Researcher: The target is an ATP-cone domain-containing protein from Lahexavirus: MVEVVNKGFQEPFDINRIIESVQTAMENAGYQDLQDALQIALEVQSKVLDKDVVSTEVLLDLVMERLMDLGNVYILKSYLLKSLGVPG

The starting nanobody is: QVQLVESGGGLVQAGGSLRLSCAASGRTDSIRLTGWFRQAPGKERDIVAAIPSGNGKTYYADSVKGRFTISRDNAKNTVYLQMNSLKPEDTAVYYCNAFWASGGPFGLEGSWGQGTQVTVSS

This is the structural model for those sequences.
Amino acid sequence: MVEVVNKGFQEPFDINRIIESVQTAMENAGYQDLQDALQIALEVQSKVLDKDVVSTEVLLDLVMERLMDLGNVYILKSYLLKSLGVPG
Amino acid sequence: QVQLVESGGGLVQAGGSLRLSCAASGRTDSIRLTGWFRQAPGKERDIVAAIPSGNGKTYYADSVKGRFTISRDNAKNTVYLQMNSLKPEDTAVYYCNAFWASGGPFGLEGSWGQGTQVTVSS
């Protein structure tokens, strides 16, 4: 079982948290094919399944890379703007 | 906590070039992604370019691809946006931003710089 290091604490890897985060960004960007959220989460999971431990920073890097590869700038924009707290 | 200061904006004629700088201070080792957004009058803020702190690929909006280059100097904690072949449509306030992992699962926090005006005259 992969453990996620979050601020020095370990917790179990939970693919649903990735799915939910990506789904929210897609919905906020007006993107309606939510199967892509599952595919992104599965691809991230596949890159960490062989690890004993992974950091939240590595998981975030993998999600952001997949969003960039998806090619829809508005999904990435929605994800980043939500994090900045500036109404846009 | 990360503070960002943009510089390098100004007035330039179409076809000209500018180089924007974004100097970061504070907890800069926590940054996962640095980017440039811009906001033209009456428009929403749009992403222009982004550069991961790690080994990831840089990202460019289609409207600037081939004309703008984002780069990073880790020794100076500074990210640059080289803007070539400028068009009047590039006129906007350009904001540098940085993102880091939040305390919650898969969350990001980030900050903006104050913005720097770029005006491209025809």
């Amino acid at each position: 079982m992969v453990e996620v290091v979050n601020k020095g604490f370990q917790e179990p890897f939970d693919i649903n948290r990735i799915i939910e985060s990506v789904q929210t960004a897609m919905e906020n960007a007006g993107y309606q094919d939510l199967q892509d959220a599952l595919q992104i989460a599965l691809e991230v999971q596949s890159k960490v399944l062989d690890k004993d431990v992974v950091s939240t920073e590595v998981l975030l890097d993998l999600v952001m890379e997949r969003l960039m590869d998806l090619g829809n700038v508005y999904i990435l924009k929605s994800y980043l703007l939500k994090s900045l707290g500036v109404p846009g | 906590q990360v503070q960002l200061v943009e510089s390098g904006g100004g007035l330039v004629q179409a076809g000209g070039s500018l180089r924007l700088s974004c100097a970061a201070s504070g907890r800069t080792d926590s940054i996962r992604l640095t980017g440039w957004f811009r906001q033209a009058p009456g428009k929403e803020r749009d992403i222009v370019a982004a550069i991961p702190s790690g080994n990831g690929k840089t990202y460019y909006a289609d409207s600037v691809k081939g004309r703008f280059t984002i780069s990073r100097d880790n020794a100076k904690n500074t990210v640059y946006l080289q803007m070539n072949s400028l068009k009047p449509e590039d006129t906007a306030v350009y904001y540098c931003n940085a993102f880091w992992a939040s305390g919650g699962p898969f969350g990001l926090e980030g900050s903006w710089g104050q913005g720097t005006q770029v005006t491209v005259s025809s």

Modeller: All structures and binding effects discussed here are computed predictions, not experimental findings.

Researcher: What is the expected binding outcome of P105L with F106Y, in the binder's CDR3?

Modeller: Probably improved binding, so this mutant becomes the template. Y106 keeps the phenylalanine's packing against target R17 and L59, trades I18 for V4, and hydrogen-bonds to the backbone of target D14, while a backbone bond to target Y79 goes. L105 only grazes target N6 and R17, where proline rested against R17, and binder G104 gains a backbone bond to N6. The new hydroxyl may help, but neither mutation is tested alone.

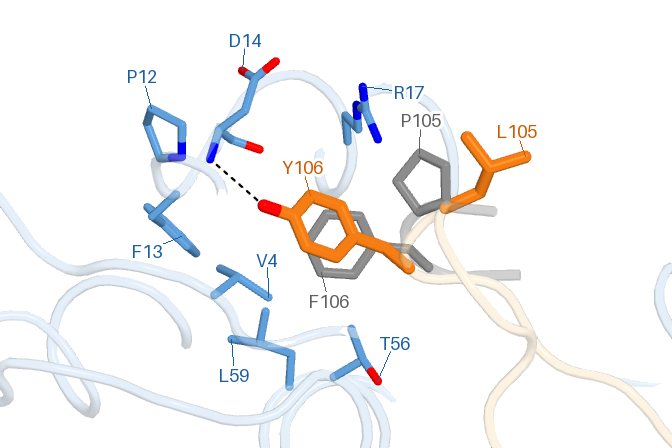
Binder mutations F106Y and P105L, with old side chains in gray, new ones in orange, and target residues including V4, D14, R17 and L59 in blue. In every panel, a dashed line is a polar contact in that particular model; the text follows the consensus of the predictions, so the two can differ.

Researcher: In what direction, if any, would R32E in CDR1, with L105Y, Y106F and G110P in CDR3, move binding?

Modeller: Sharply downward, the predictions say. The mutant has no reliable pose, so I can only reason from the template. Binder R32 forms a salt bridge with target D61 and lies against E57, acids that should repel a glutamate. Binder G110 shares a backbone hydrogen bond with target S83, which proline could disrupt.

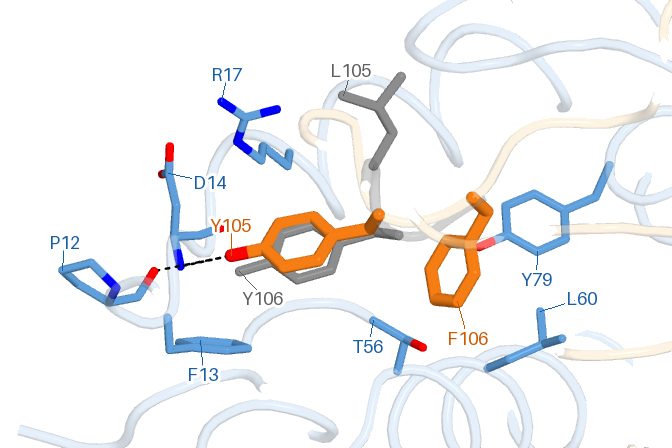
Binder mutations Y106F and L105Y, with target D14, R17, T56 and Y79.

Researcher: Is it correct to say that S102L, in CDR3, outperforms the template?

Modeller: No, it is predicted to underperform. The serine lightly touches target N6, and the leucine mutant cannot be placed with confidence. The loop may need a small or polar residue here, but the contacts don't settle it.

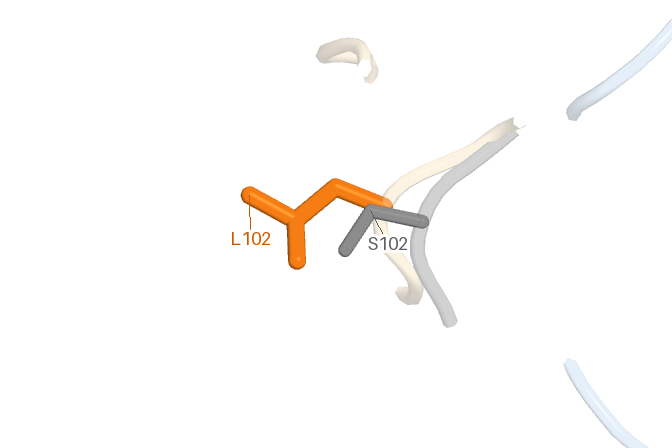
Binder mutation S102L, with no target residue near enough to draw.

Researcher: With P52L in CDR2, would the binder hold the target more firmly?

Modeller: Yes, much more firmly in the model, and this becomes the template. Proline makes no lasting contact, whereas leucine settles against M64, E65 and M68 on a target helix. Binder K57 also comes to rest on E65 and M68. Leucine's branched hydrocarbon suits the flexible, greasy methionines, so covering them plausibly explains the gain.

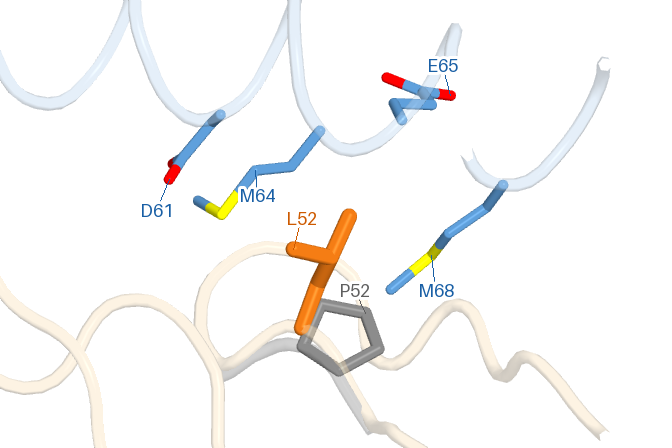
Binder mutation P52L, with target D61, M64, E65 and M68.

Researcher: Would T58W, also in CDR2, be preferred over the template?

Modeller: No, neither is predicted to bind better, so the template stays. Threonine has no stable contact, and tryptophan only brushes target M68, while binder L33 loses its packing there. The extra bulk apparently finds little to cover.

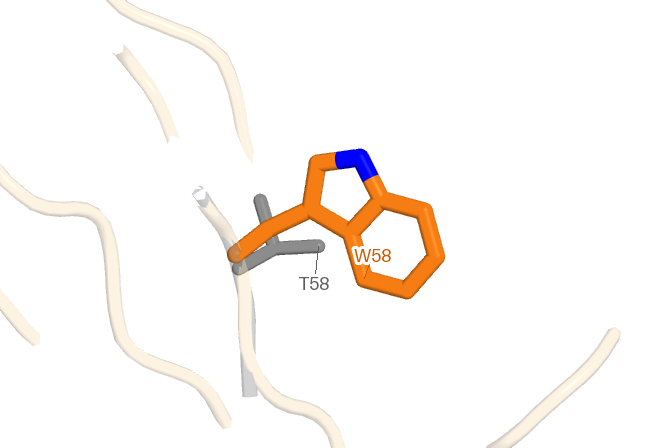
Binder mutation T58W, with no target residue within drawing range.

Researcher: Is L33G, L52Y and L105G, one mutation in each CDR, something I'd regret ordering?

Modeller: Probably; predicted binding gets much worse. G33 gives up the leucine's packing on target M64 and M68. In the current template, L105 lies across target V4, V5, N6, F9 and E11, while glycine merely skims N6, R17 and T56. Y52 still covers both methionines and hydrogen-bonds to target D61. Stripping away the leucines at 33 and 105 may outweigh that, though the effects can't be separated.

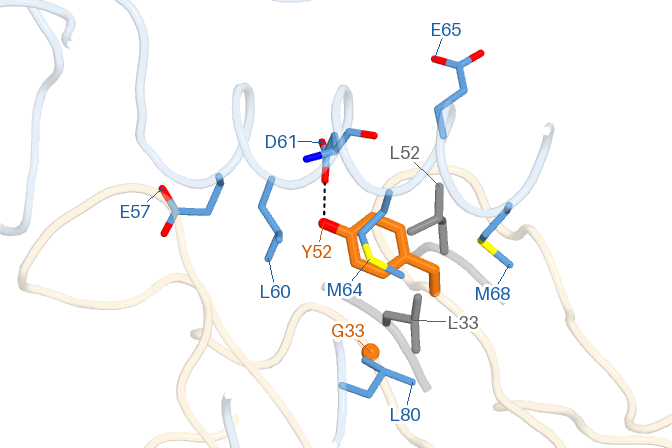
Binder mutations L52Y and L33G, with target L60, D61, M64 and M68.

Researcher: What should I expect from S53T in CDR2, with F99Y, G103S and Y106F in CDR3?

Modeller: Probably unchanged binding, by the predictions, and none is carried forward. Position 53 stays out of contact, Y99 covers target L80, S83 and L84 as phenylalanine does, and S103 keeps the backbone bond to target N6. F106 retains its packing but loses the bond to target D14, which suggests that bond is dispensable in this combination.

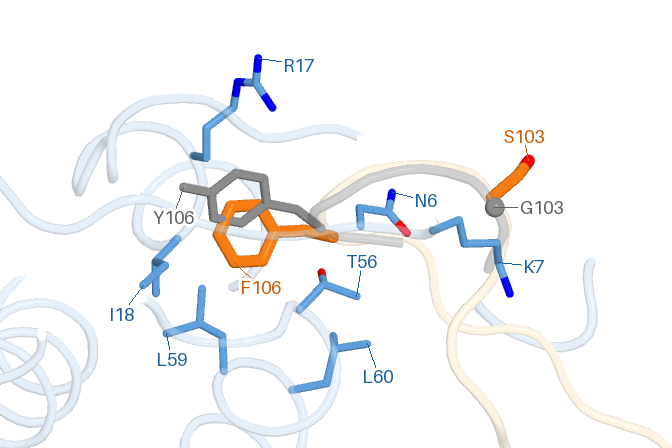
Binder mutations Y106F and G103S, with target N6, R17, I18 and L59.

Researcher: Which way, if any, would L105K move binding?

Modeller: Predicted binding stays put, and the template keeps leucine. Lysine abandons the packing on the target's strands and brings a positive charge near target R17, while binder Y106 picks up target V4. That sounds costly on balance, and the contacts don't explain why it isn't.

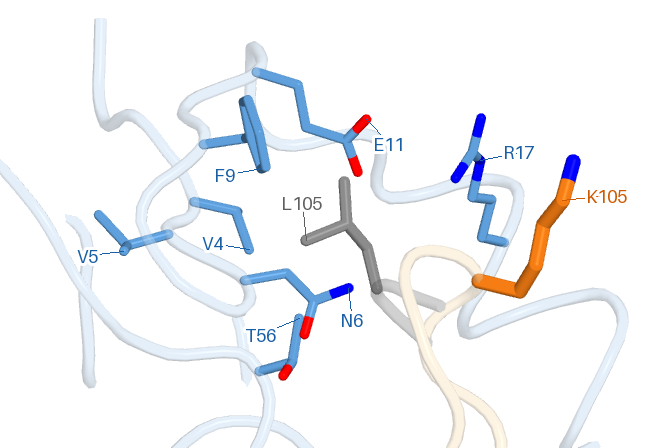
Binder mutation L105K, with target V4, N6, F9, E11 and R17.

Researcher: Is it fair to say that G54S in CDR2, with G103D and E109D in CDR3, outperforms the template?

Modeller: Yes, it is predicted to, and it becomes the new template. D103 keeps glycine's backbone bond to target N6 and adds a salt bridge to K7 in the adjoining target loop. S54 begins to graze target D61, and position 109 still only brushes target S83. Binder R32 also gains a salt bridge with target E57. The added charge pairs are a likely reason, though no mutation is isolated.

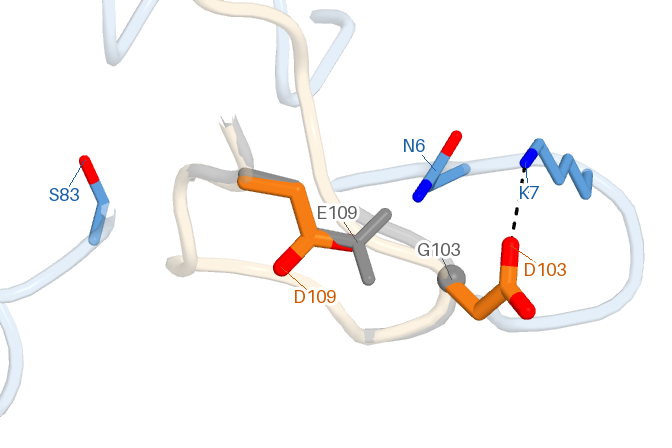
Binder mutations G103D and E109D, with target N6, K7 and S83.

Researcher: Would S54D then give a firmer hold?

Modeller: No, the modelled hold is about as firm as before, so serine stays. Aspartate replaces a light touch on target D61 with a nearby like charge, and binder L33 loses target L80. Perhaps position 54 is exposed enough for water to screen the repulsion.

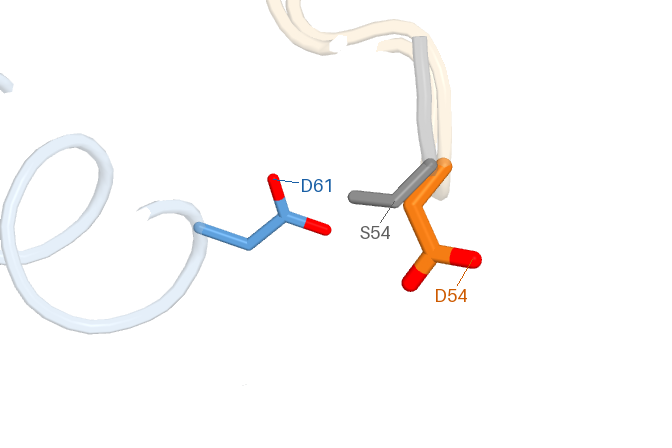
Binder mutation S54D, with target D61.

Researcher: Would F99L with G107E, both in CDR3, be preferred for engaging the target?

Modeller: No, the template is predicted to bind far better. L99 keeps target L80 but loses L84, and E107 lacks even glycine's faint contact with target L60. The framework also loosens: binder E44 and R45 lose their salt bridge and backbone bond to target K77, and binder I47 leaves target L76. That wider loss may account for the size of the drop.

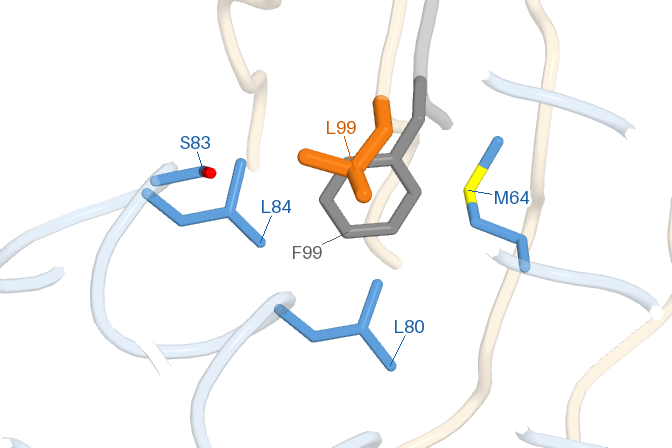
Binder mutation F99L, with target M64, L80, S83 and L84.

Researcher: Would I regret ordering Y59L in CDR2 with Y106G and L108I in CDR3?

Modeller: Not really; predicted binding is unchanged, and the template stands. L59 keeps the tyrosine's packing on target M68, V73 and L76, adding G71 but losing a hydrogen bond to V73. I108 still meets target L60, Y79 and S83, exchanging M64 for L80. G106 loses everything the ring touches, including target R17, I18 and L59. Either the other mutations compensate, or that ring matters less than its contacts suggest.

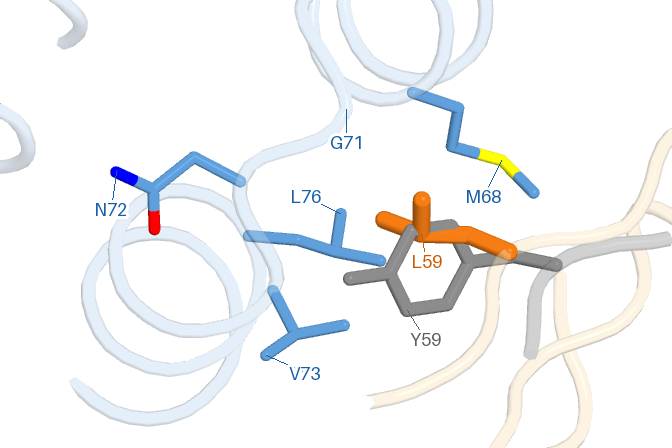
Binder mutation Y59L, with target M68, G71, V73 and L76.

Researcher: What is the expected outcome of T34N in CDR1 and S53K in CDR2, together with F99L and G107E?

Modeller: Improved binding is the prediction, and this becomes the template. Here L99 holds both target L80 and L84, and E107 grazes target R17 and L60. Binder N97 gains packing on L84, and binder L108 a backbone bond to target S83. Positions 34 and 53 make no persistent contact before or after, yet adding their mutations reverses the outcome of F99L with G107E. An indirect effect on loop shape is possible, but the contacts don't show the cause.

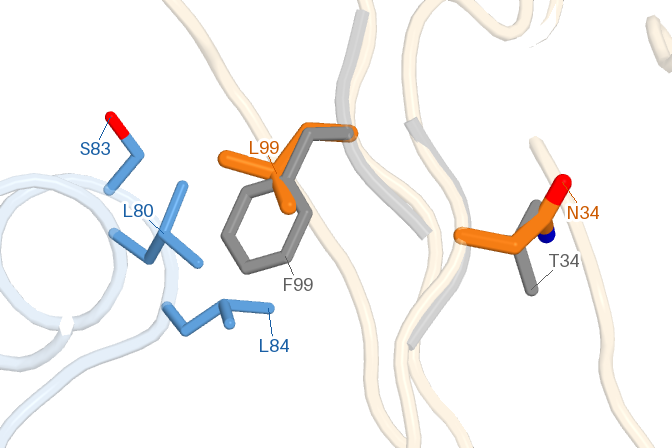
Binder mutations F99L and T34N, with target L80, S83 and L84.

Researcher: In what direction, if any, would R27D in CDR1, with A98R, Y106S and L108H in CDR3, move binding?

Modeller: Steeply downward in the predictions, with no dependable pose. R27D should relieve a like-charge approach to target K7. However, binder L108 sits among target L60, M64 and Y79, a largely nonpolar patch that may suit histidine poorly. Serine removes the ring at 106, and arginine puts bulk and charge where binder A98 just reaches target L84. Any of these could contribute.

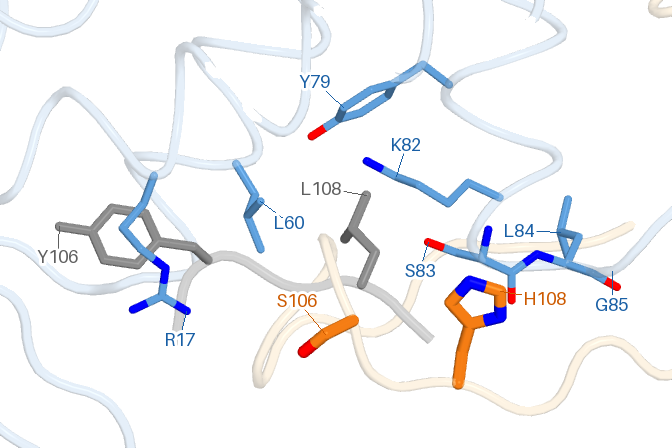
Binder mutations Y106S and L108H, laid onto the template's pose, with target R17, L60, Y79 and S83.

Researcher: Does the mutant with Y59F, Y106W and L108F outperform the template?

Modeller: No, it is expected to underperform. F59 preserves the tyrosine's packing. W106 loses the hydrogen bonds to target D14 and T56 and makes one to E11, while F108 trades target M64 for K82. The binder shifts, taking its L52 off target M64 and its N97 and L99 off target L84. The larger CDR3 rings may be levering it out of place.

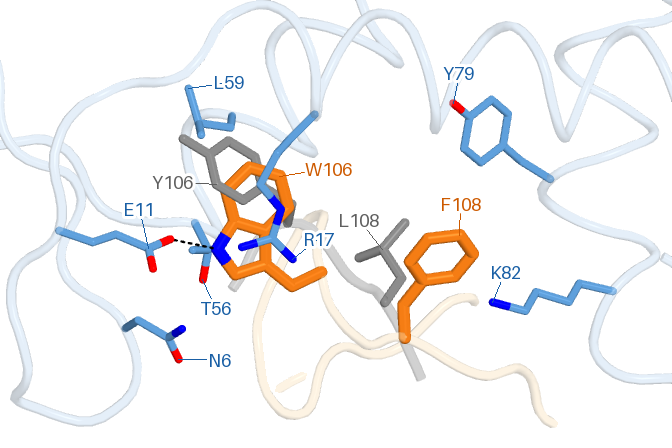
Binder mutations Y106W and L108F, with target E11, R17, Y79 and K82.

Researcher: With R32T and L33Q in CDR1, plus Y106L, would the binder hold on more firmly?

Modeller: No, less firmly, as modelled. T32 still touches target E57 but cannot form arginine's salt bridges to E57 and D61. Polar Q33 keeps target M64 and loses M68 and L80. L106 retains target R17, T56 and L59 but gives up V4, D14 and I18. Lost charge pairing and thinner hydrophobic cover are both plausible causes.

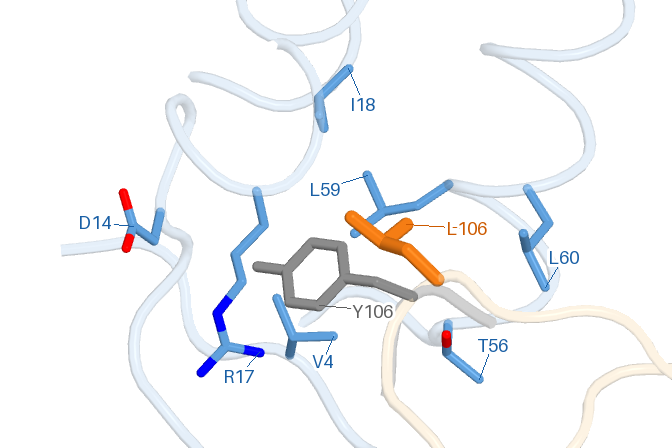
Binder mutation Y106L, with target V4, D14, R17, I18 and L59.

Researcher: Which design comes out best overall?

Modeller: The template carrying T34N, P52L, S53K, G54S, F99L, G103D, P105L, F106Y, G107E and E109D. It is predicted to bind far better than the starting nanobody, with a confidently modelled interface. Its sequence is: QVQLVESGGGLVQAGGSLRLSCAASGRTDSIRLNGWFRQAPGKERDIVAAILKSNGKTYYADSVKGRFTISRDNAKNTVYLQMNSLKPEDTAVYYCNALWASDGLYELDGSWGQGTQVTVSS

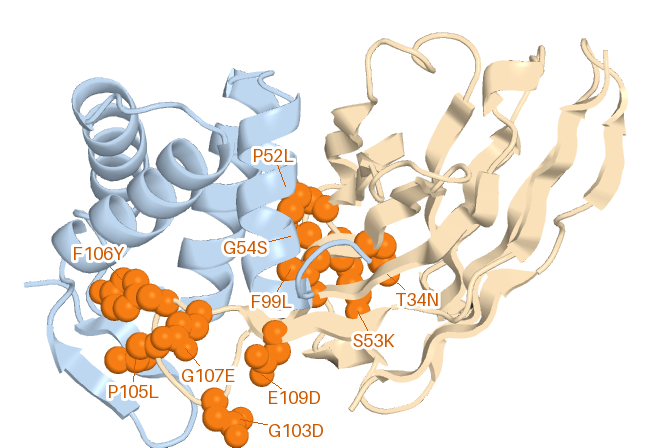
The whole final complex, with the target pale blue, the binder pale orange, and side chains that differ from the start as orange spheres.

Researcher: What does this target want from a binder?

Modeller: The predictions favor hydrophobic cover for its helices. Leucine at binder 52 is the clearest case, joining binder L33 and Y59 around target M64 and M68. Binder L108 covers target L60 and Y79, while binder L99, F37 and W112 share the patch of target L80, L81 and L84. Whether leucine suits position 99 appears to depend on the accompanying mutations.

Around that core, they favor complementary charges: binder R32 against target E57 and D61, binder D103 against target K7, and binder E44 and D46 against target K77. The CDR3 backbone adds hydrogen bonds to target N6 and S83. Binder L105 and Y106 make broad contacts but look replaceable, since lysine at 105 is tolerated alone, and phenylalanine or glycine at 106 in some combinations.

The predictions disfavor leucine at binder 102. On the weaker evidence of combined mutations, they also argue against removing the positive charge at 32, putting glycine or a polar residue at 33, placing proline at 110, and substituting a ring for the aliphatic side chain at 108.